Substitutions in a minibinder against a nuclear transport factor 2 family protein

The target is a nuclear transport factor 2 family protein from Alphaproteobacteria.

Target sequence: MMSLKINPLPGVLAGILLASSVPASAEEEPVASAAVQQEFDAFIARFRAALAADDATAVAGMTQFPFMPYLDEGGSSDAAAFRAESYPRFLAAKARRCLARRNAIHDREPDGGETFVIFCGDLGYYFHMTQDGFRFTEVGPND

Starting binder sequence: MTEEEKIKLIAITAGLIEANQNVIFLKITLRDGDTTPKARKKMRKWIEKTKKLIAKLEAIDLPAMADLVKLFIDHYREVIARAEKVLA

This is the structural model for those sequences.
Amino acid sequence: MMSLKINPLPGVLAGILLASSVPASAEEEPVASAAVQQEFDAFIARFRAALAADDATAVAGMTQFPFMPYLDEGGSSDAAAFRAESYPRFLAAKARRCLARRNAIHDREPDGGETFVIFCGDLGYYFHMTQDGFRFTEVGPND
Amino acid sequence: MTEEEKIKLIAITAGLIEANQNVIFLKITLRDGDTTPKARKKMRKWIEKTKKLIAKLEAIDLPAMADLVKLFIDHYREVIARAEKVLA
Repeated sequence: MMSLKINPLPGVLAGILLASSVPASAEEEPVASAAVQQEFDAFIARFRAALAADDATAVAGMTQFPFMPYLDEGGSSDAAAFRAESYPRFLAAKARRCLARRNAIHDREPDGGETFVIFCGDLGYYFHMTQDGFRFTEVGPND
Repeated sequence: MTEEEKIKLIAITAGLIEANQNVIFLKITLRDGDTTPKARKKMRKWIEKTKKLIAKLEAIDLPAMADLVKLFIDHYREVIARAEKVLA
């Protein structure tokens, strides 16, 4: 990034002569590695199967707690609360059908976290890689 | 951890979650190269929301979280700069 050679030319600020310089293009959003994509594909297939079965218990088993759908609203501290409150609120039939068909979009967080989101209606459905694999972790607005 | 520090941690966590979601919208729009008037209007909305969140996050004094907050804010600013260049 930073060049230690300060003099003599305007290029002093572009001293990203470190191998990390991206010579050709502007910064691109990273794609998921094959391994990360493979883990997500396996997870989302199981998640979708549980949704198709309308199996709130199975979905809760793929959810991280506390589940944080929008800061202070609709979240659940554990699987029982999720089954009773969050699942019927956010994963009703219309949402389940949309989640079954929509492509997930990858993002990598600046701390290296791996995230996928599926947008359905007014909500985004977020899945984060954890030490135990991918989990459904939160929902947020899609507006 | 004191009660005040707990309140600050909650506020930081909430701000980072919301800012991350806003920045994901920006990254997707930039990745897709969508410059339609509708996409540009949405990018302006997400930029303004994120700038407000950055200001809020920077105002919270919790030293234990400062490095993490800075890492994320630096990233948010980089994405905003790219989006603003597209909107210029």

All structures and binding effects described here are computed estimates, and experiments would be needed to confirm them.

The binder change F72V scores far below the starting design, which remains the reference, meaning the best design so far and the parent of the next mutant. F72, on helix 3, rests against target E109, P110 and D111, and with valine there is no reliable model of the complex. A short, branched side chain probably cannot cover this stretch as the aromatic ring does.

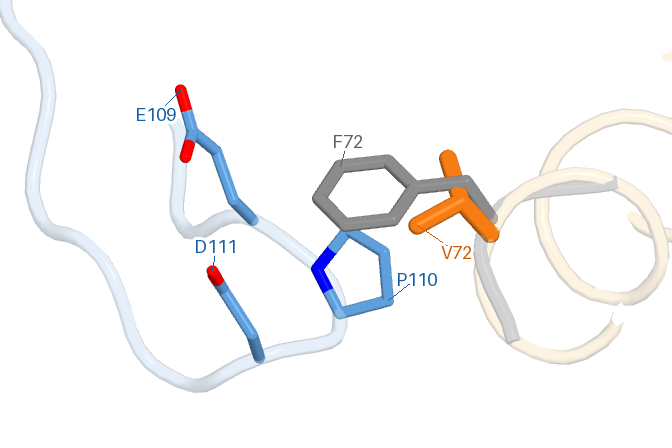
F72V is overlaid on the reference pose beside target E109, P110 and D111, with the old side chain gray, the new one orange and target residues blue. Dashes in these pictures mark polar contacts in a single prediction; the text goes by what most predictions agree on, which may be fewer bonds.

Together, K27Y and R31M are expected to reduce affinity sharply. On binder helix 1, K27 forms a salt bridge with target D107 and a hydrogen bond to the backbone of target R108, while R31 bonds to the backbone of target H106. The mutant cannot be placed with confidence. Loss of these polar links is a plausible cause, though the two changes cannot be separated.

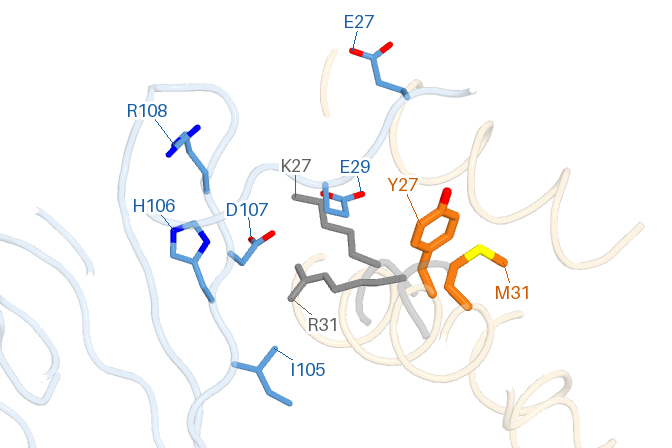
K27Y and R31M are overlaid on the reference pose near target H106, D107 and R108.

The mutant with I10P and R82I is expected to be a stronger binder and becomes the reference. Position 10, on helix 1, has no stable target contact before or after, and isoleucine on helix 3 gives up the marginal contact of R82 with target E27. The binder shifts, bringing its F25 against target D143, while its K27 and K45 lose their hydrogen bonds to the target backbone. These contacts do not clearly explain the gain.

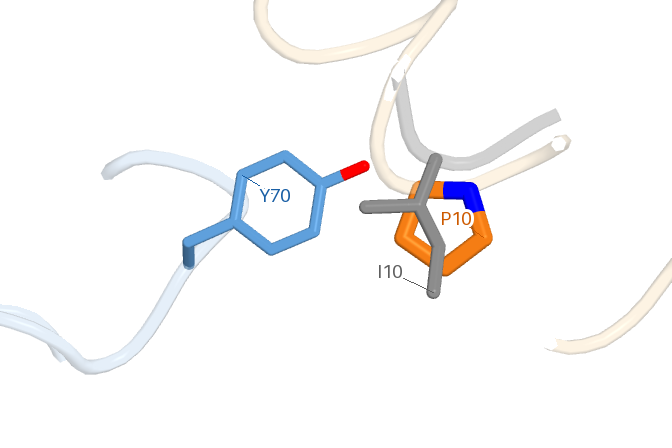
I10P is shown with target Y70.

H75M is predicted to be highly damaging. The histidine, on helix 3, lies against target P110, and the methionine mutant has no dependable binding pose. A flat ring may fit against proline better than a flexible chain does.

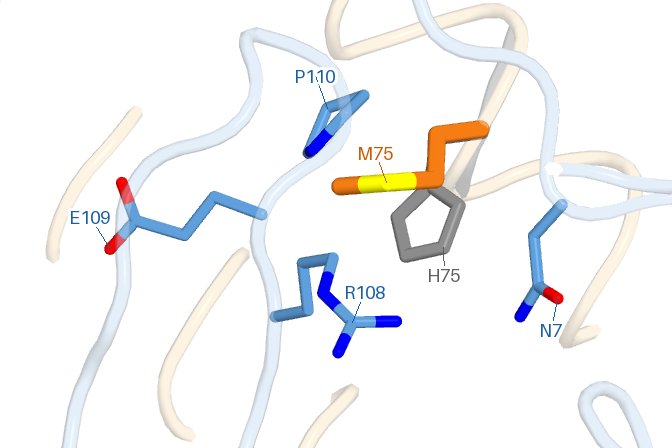
H75M is overlaid on the reference pose near target R108, E109 and P110.

Combining Q21D with F25Q is predicted to diminish binding greatly. On helix 1 of the reference, Q21 contacts target Y126, and F25 meets target F119, N142 and D143. The mutant's placement is uncertain. Aspartate may be repelled by the nearby target E138, and glutamine offers less nonpolar surface than phenylalanine, so either could contribute.

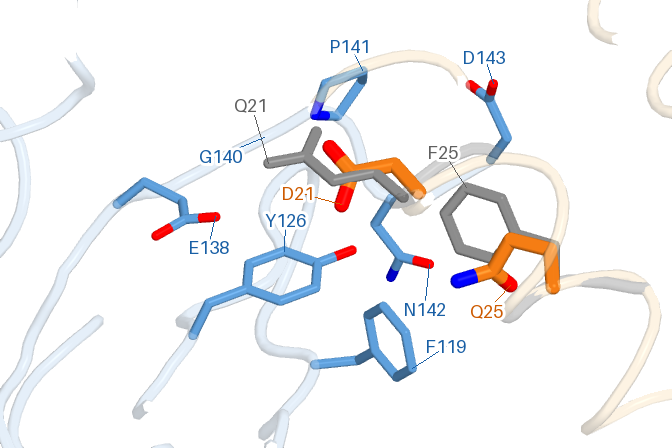
Q21D and F25Q are overlaid on the reference pose near target F119, Y126, E138 and D143.

The Q21R and I24R mutant scores far below the reference. R21 leaves target Y126 for Y70 and P141 and forms a salt bridge with target E138. R24 keeps the isoleucine's contacts with target D107 and Y126 and adds salt bridges to D107 and E109, while binder K27 regains its backbone hydrogen bond. The added contacts do not account for the loss, although confining long, charged side chains may cost more than the salt bridges return.

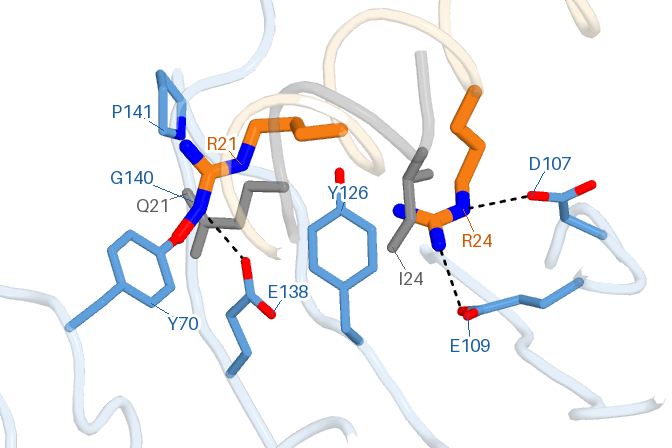
Q21R and I24R are shown with target Y70, D107, E109, Y126 and E138.

With L71M and H75Y, the design is expected to be a much weaker binder. In the reference, both helix 3 residues contact target P110, and binder L71 also reaches target D111. No convincing complex emerges for the mutant, suggesting that this target loop is sensitive to side-chain shape and that a ring at position 75 may not be enough.

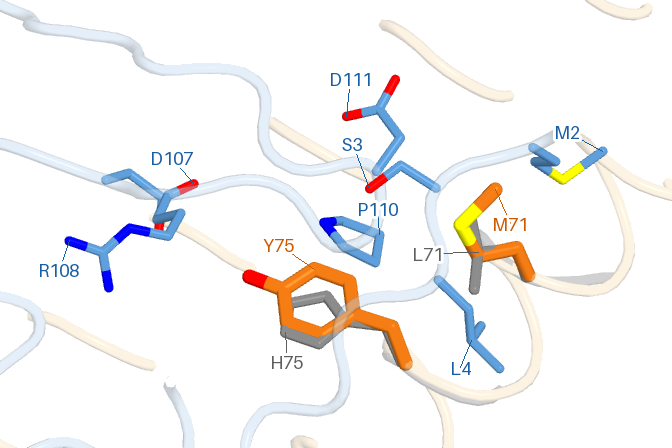
L71M and H75Y are overlaid on the reference pose near target P110 and D111.

Q21Y paired with E78Y is expected to reduce affinity substantially. Position 21 loses its contact with target Y126, and position 78, on helix 3, has no lasting contact in either form. The binder moves, separating its I24 from target D107 and its F72 from target E109. Tyrosine may be too bulky at position 21, though its effect is not isolated.

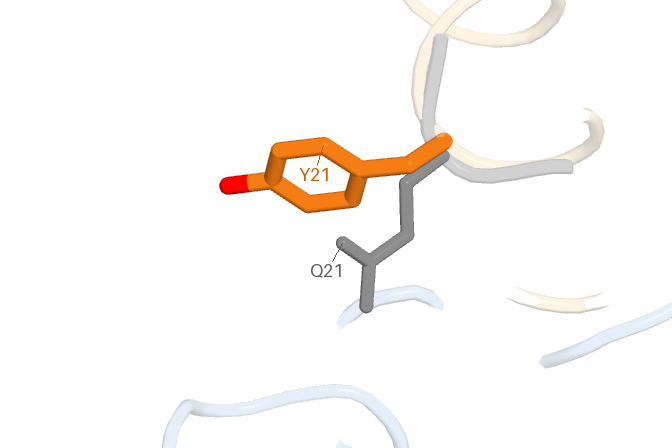
Q21Y is shown with the reference binder overlaid on the mutant's pose.

P10L with F25I is predicted to be very damaging. Neither residue at position 10 engages the target consistently, and in the altered pose I25 keeps none of the contacts of F25 with target F119, N142 and D143. Isoleucine may lack the necessary reach, but removing the proline could also matter.

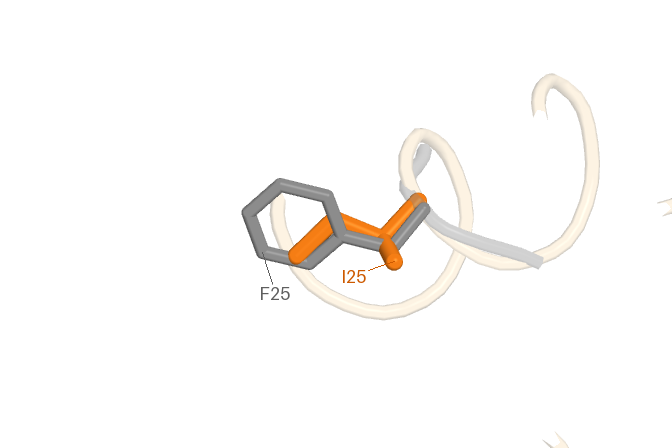
F25I is shown with the reference binder overlaid on the mutant's pose.

The mutant carrying A14E and D67L scores far below the reference. Neither A14 on helix 1 nor D67 on helix 3 holds a persistent target contact in the reference, and the mutant has no well-defined pose. The contacts leave this result unexplained.

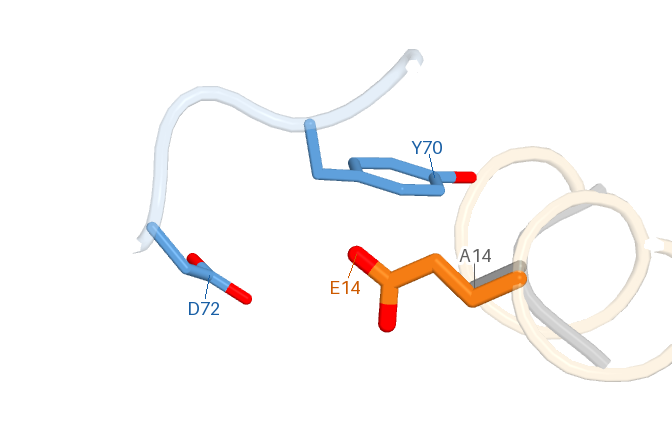
A14E is overlaid on the reference pose near target Y70 and D72.

A14M and Q21N together are predicted to diminish binding severely. M14, like the alanine, makes no stable contact, while N21 stays against target Y126 and adds a hydrogen bond to target Y70. The pose shifts, but the local contacts offer no clear cause for the loss.

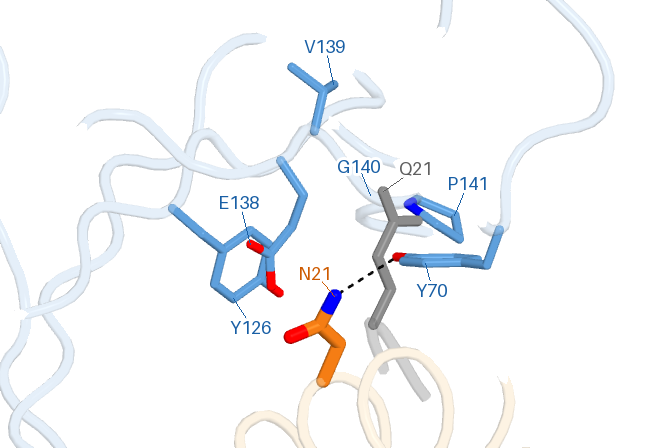
Q21N is shown with target Y70, Y126 and E138.

Introducing I24V and F25S is expected to give a far weaker binder. In the reference, I24 covers target D107 and Y126, and F25 covers target F119 and the end of the target chain. The mutant cannot be positioned reliably. Both changes shorten side chains, probably leaving helix 1 poorly packed against the target's strands.

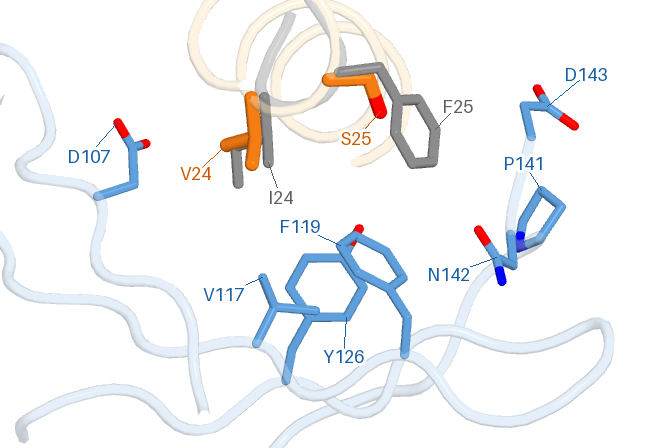
I24V and F25S are overlaid on the reference pose near target D107, F119 and Y126.

L68Y is expected to enhance affinity and is carried into the new reference. The leucine, on helix 3, only grazes target D111, whereas tyrosine lies against target L9, V12 and D111 and hydrogen bonds to D111. Binder I17 also gains contact with target E138. Tyrosine appears to suit this mixed surface, offering a ring to the nonpolar residues and a hydroxyl to the aspartate.

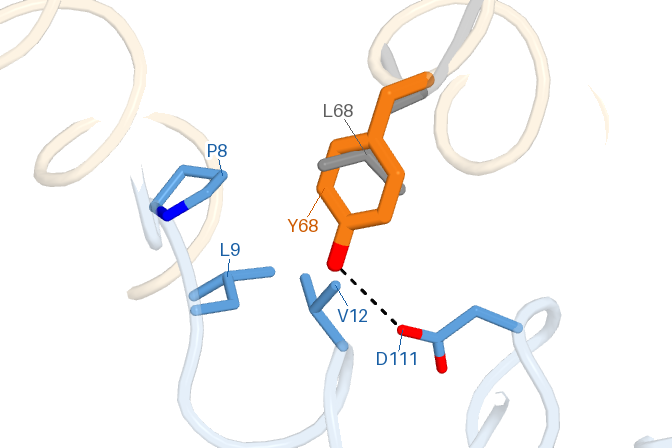
L68Y is shown with target L9, V12 and D111, with the earlier binder overlaid on the mutant's pose.

L71F is predicted to be strongly damaging. Binder L71 fits against target P110 and D111, and phenylalanine leaves the complex without a trustworthy model. The larger, more rigid side chain may crowd this loop, even though an aromatic ring is favored one helical turn away at position 68.

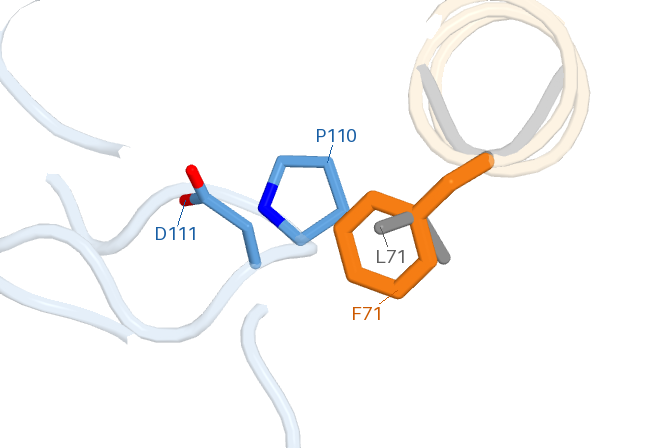
L71F is overlaid on the reference pose near target P110 and D111.

The combination of I17H and F25K is predicted to boost binding, and this mutant becomes the reference. On helix 1, I17 contacts target P69, L71 and E138. Histidine instead lies against target L9, Y70 and E138, with hydrogen bonds to E138 and the backbone of target P8. K25 retains the phenylalanine's contact with target F119, bonds to the backbone of target P141 and forms a salt bridge with target D143. Binder K27 and K45 recover their backbone hydrogen bonds, and binder K42 reaches target D143. Both new residues combine packing with polar bonds, which plausibly suits this acidic surface, but neither can be credited alone.

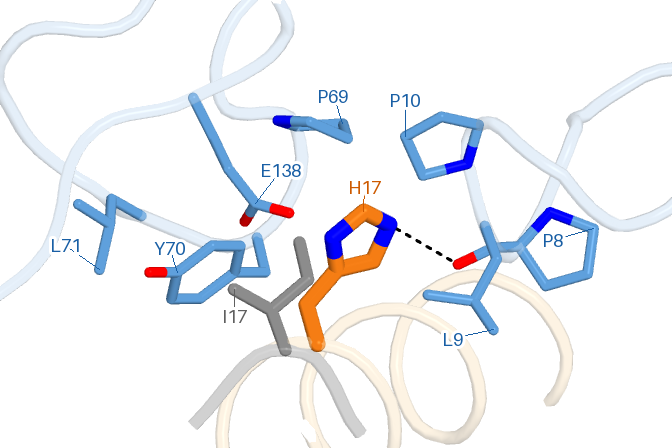
I17H is shown with target P8, L9, Y70 and E138.

L9F with T13M is predicted to be tolerated, scoring about level with the reference, which is retained. Both original helix 1 residues touch target P8. In a shifted pose, F9 meets target L4 and M13 meets target V12, apparently exchanging one set of nonpolar contacts for another of similar value.

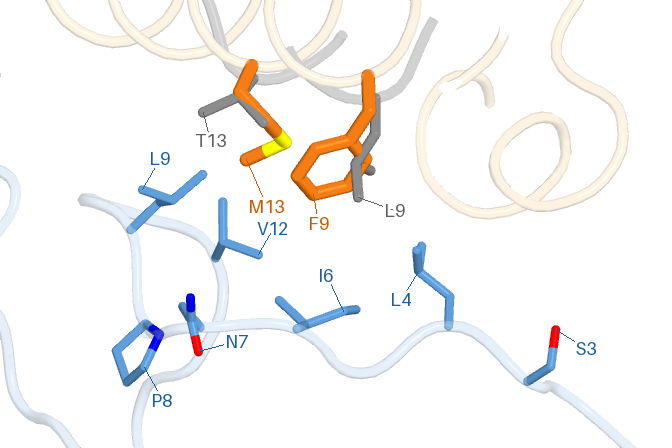
L9F and T13M are shown with target L4, P8 and V12.

The Q21M and L71V mutant scores below the reference. In the current reference, Q21 hydrogen bonds to target Y70 and E138 as well as touching Y126. Methionine contacts target Y70, Y126, E138 and G140 but lacks those bonds, and V71 keeps target P110 while losing D111. Either loss could outweigh the added packing, which includes a contact between binder M1 and target L4.

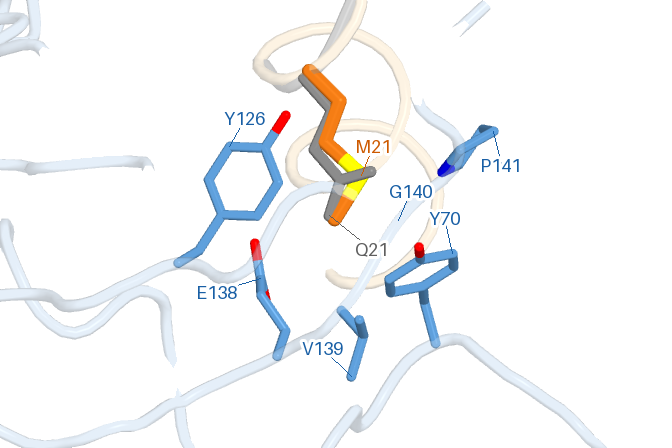
Q21M is shown with target Y70, Y126, E138 and G140.

On its own, Q21N is expected to reduce affinity. Asparagine still touches target Y126 but loses the hydrogen bonds to target Y70 and E138. Binder A14 also parts from target Y70, and binder K42 and W46 lose interactions with target D143. Because asparagine carries the same amide on a shorter chain, glutamine's length appears to matter here.

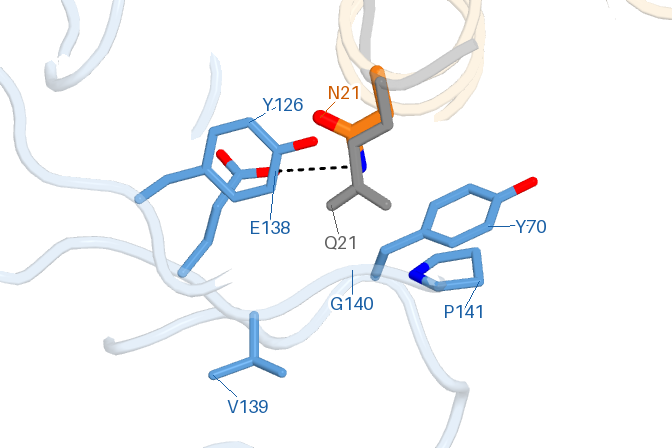
Q21N is shown among target Y70, Y126, E138 and P141.

The best design overall carries I10P, I17H, F25K, L68Y and R82I. It is expected to be a much stronger binder than the starting design, and its interface is predicted with confidence.

Final binder sequence: MTEEEKIKLPAITAGLHEANQNVIKLKITLRDGDTTPKARKKMRKWIEKTKKLIAKLEAIDLPAMADYVKLFIDHYREVIAIAEKVLA

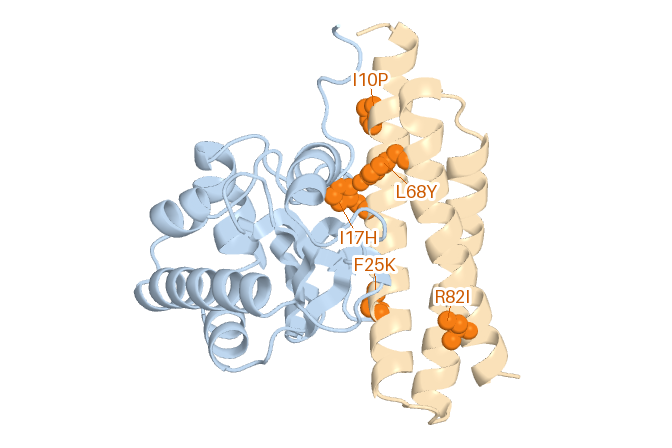
The final complex is shown with the target pale blue, the binder pale orange and the side chains that differ from the start as orange spheres.

The predictions favor a binder whose helix 1 combines nonpolar packing with well-placed polar groups. Binder I24 and I28 cover the target strands around I105, F119 and Y126, while binder K27 and R31 bond to the target stretch from H106 to R108. Glutamine is preferred at position 21, where it links target Y70 and E138, and every mutant that replaces it scores lower. Histidine at 17 and lysine at 25 are favored as a pair, engaging target E138 and D143, and K42, K45, W46 and K49 of binder helix 2 also gather around D143. P10 and I82 are likewise favored together, for reasons that remain unclear.

On helix 3, the predictions favor tyrosine at 68, leucine at 71, phenylalanine at 72 and histidine at 75, fitted around target E109, P110 and D111. They argue against a small side chain at 72, a bulky ring at 71 and methionine at 75, and against shortening 24 and 25 together or removing both basic residues at 27 and 31. Arginines at 21 and 24 are also disfavored as a pair despite their salt bridges, which suggests that charge helps against this acidic surface only when the side chain also fits.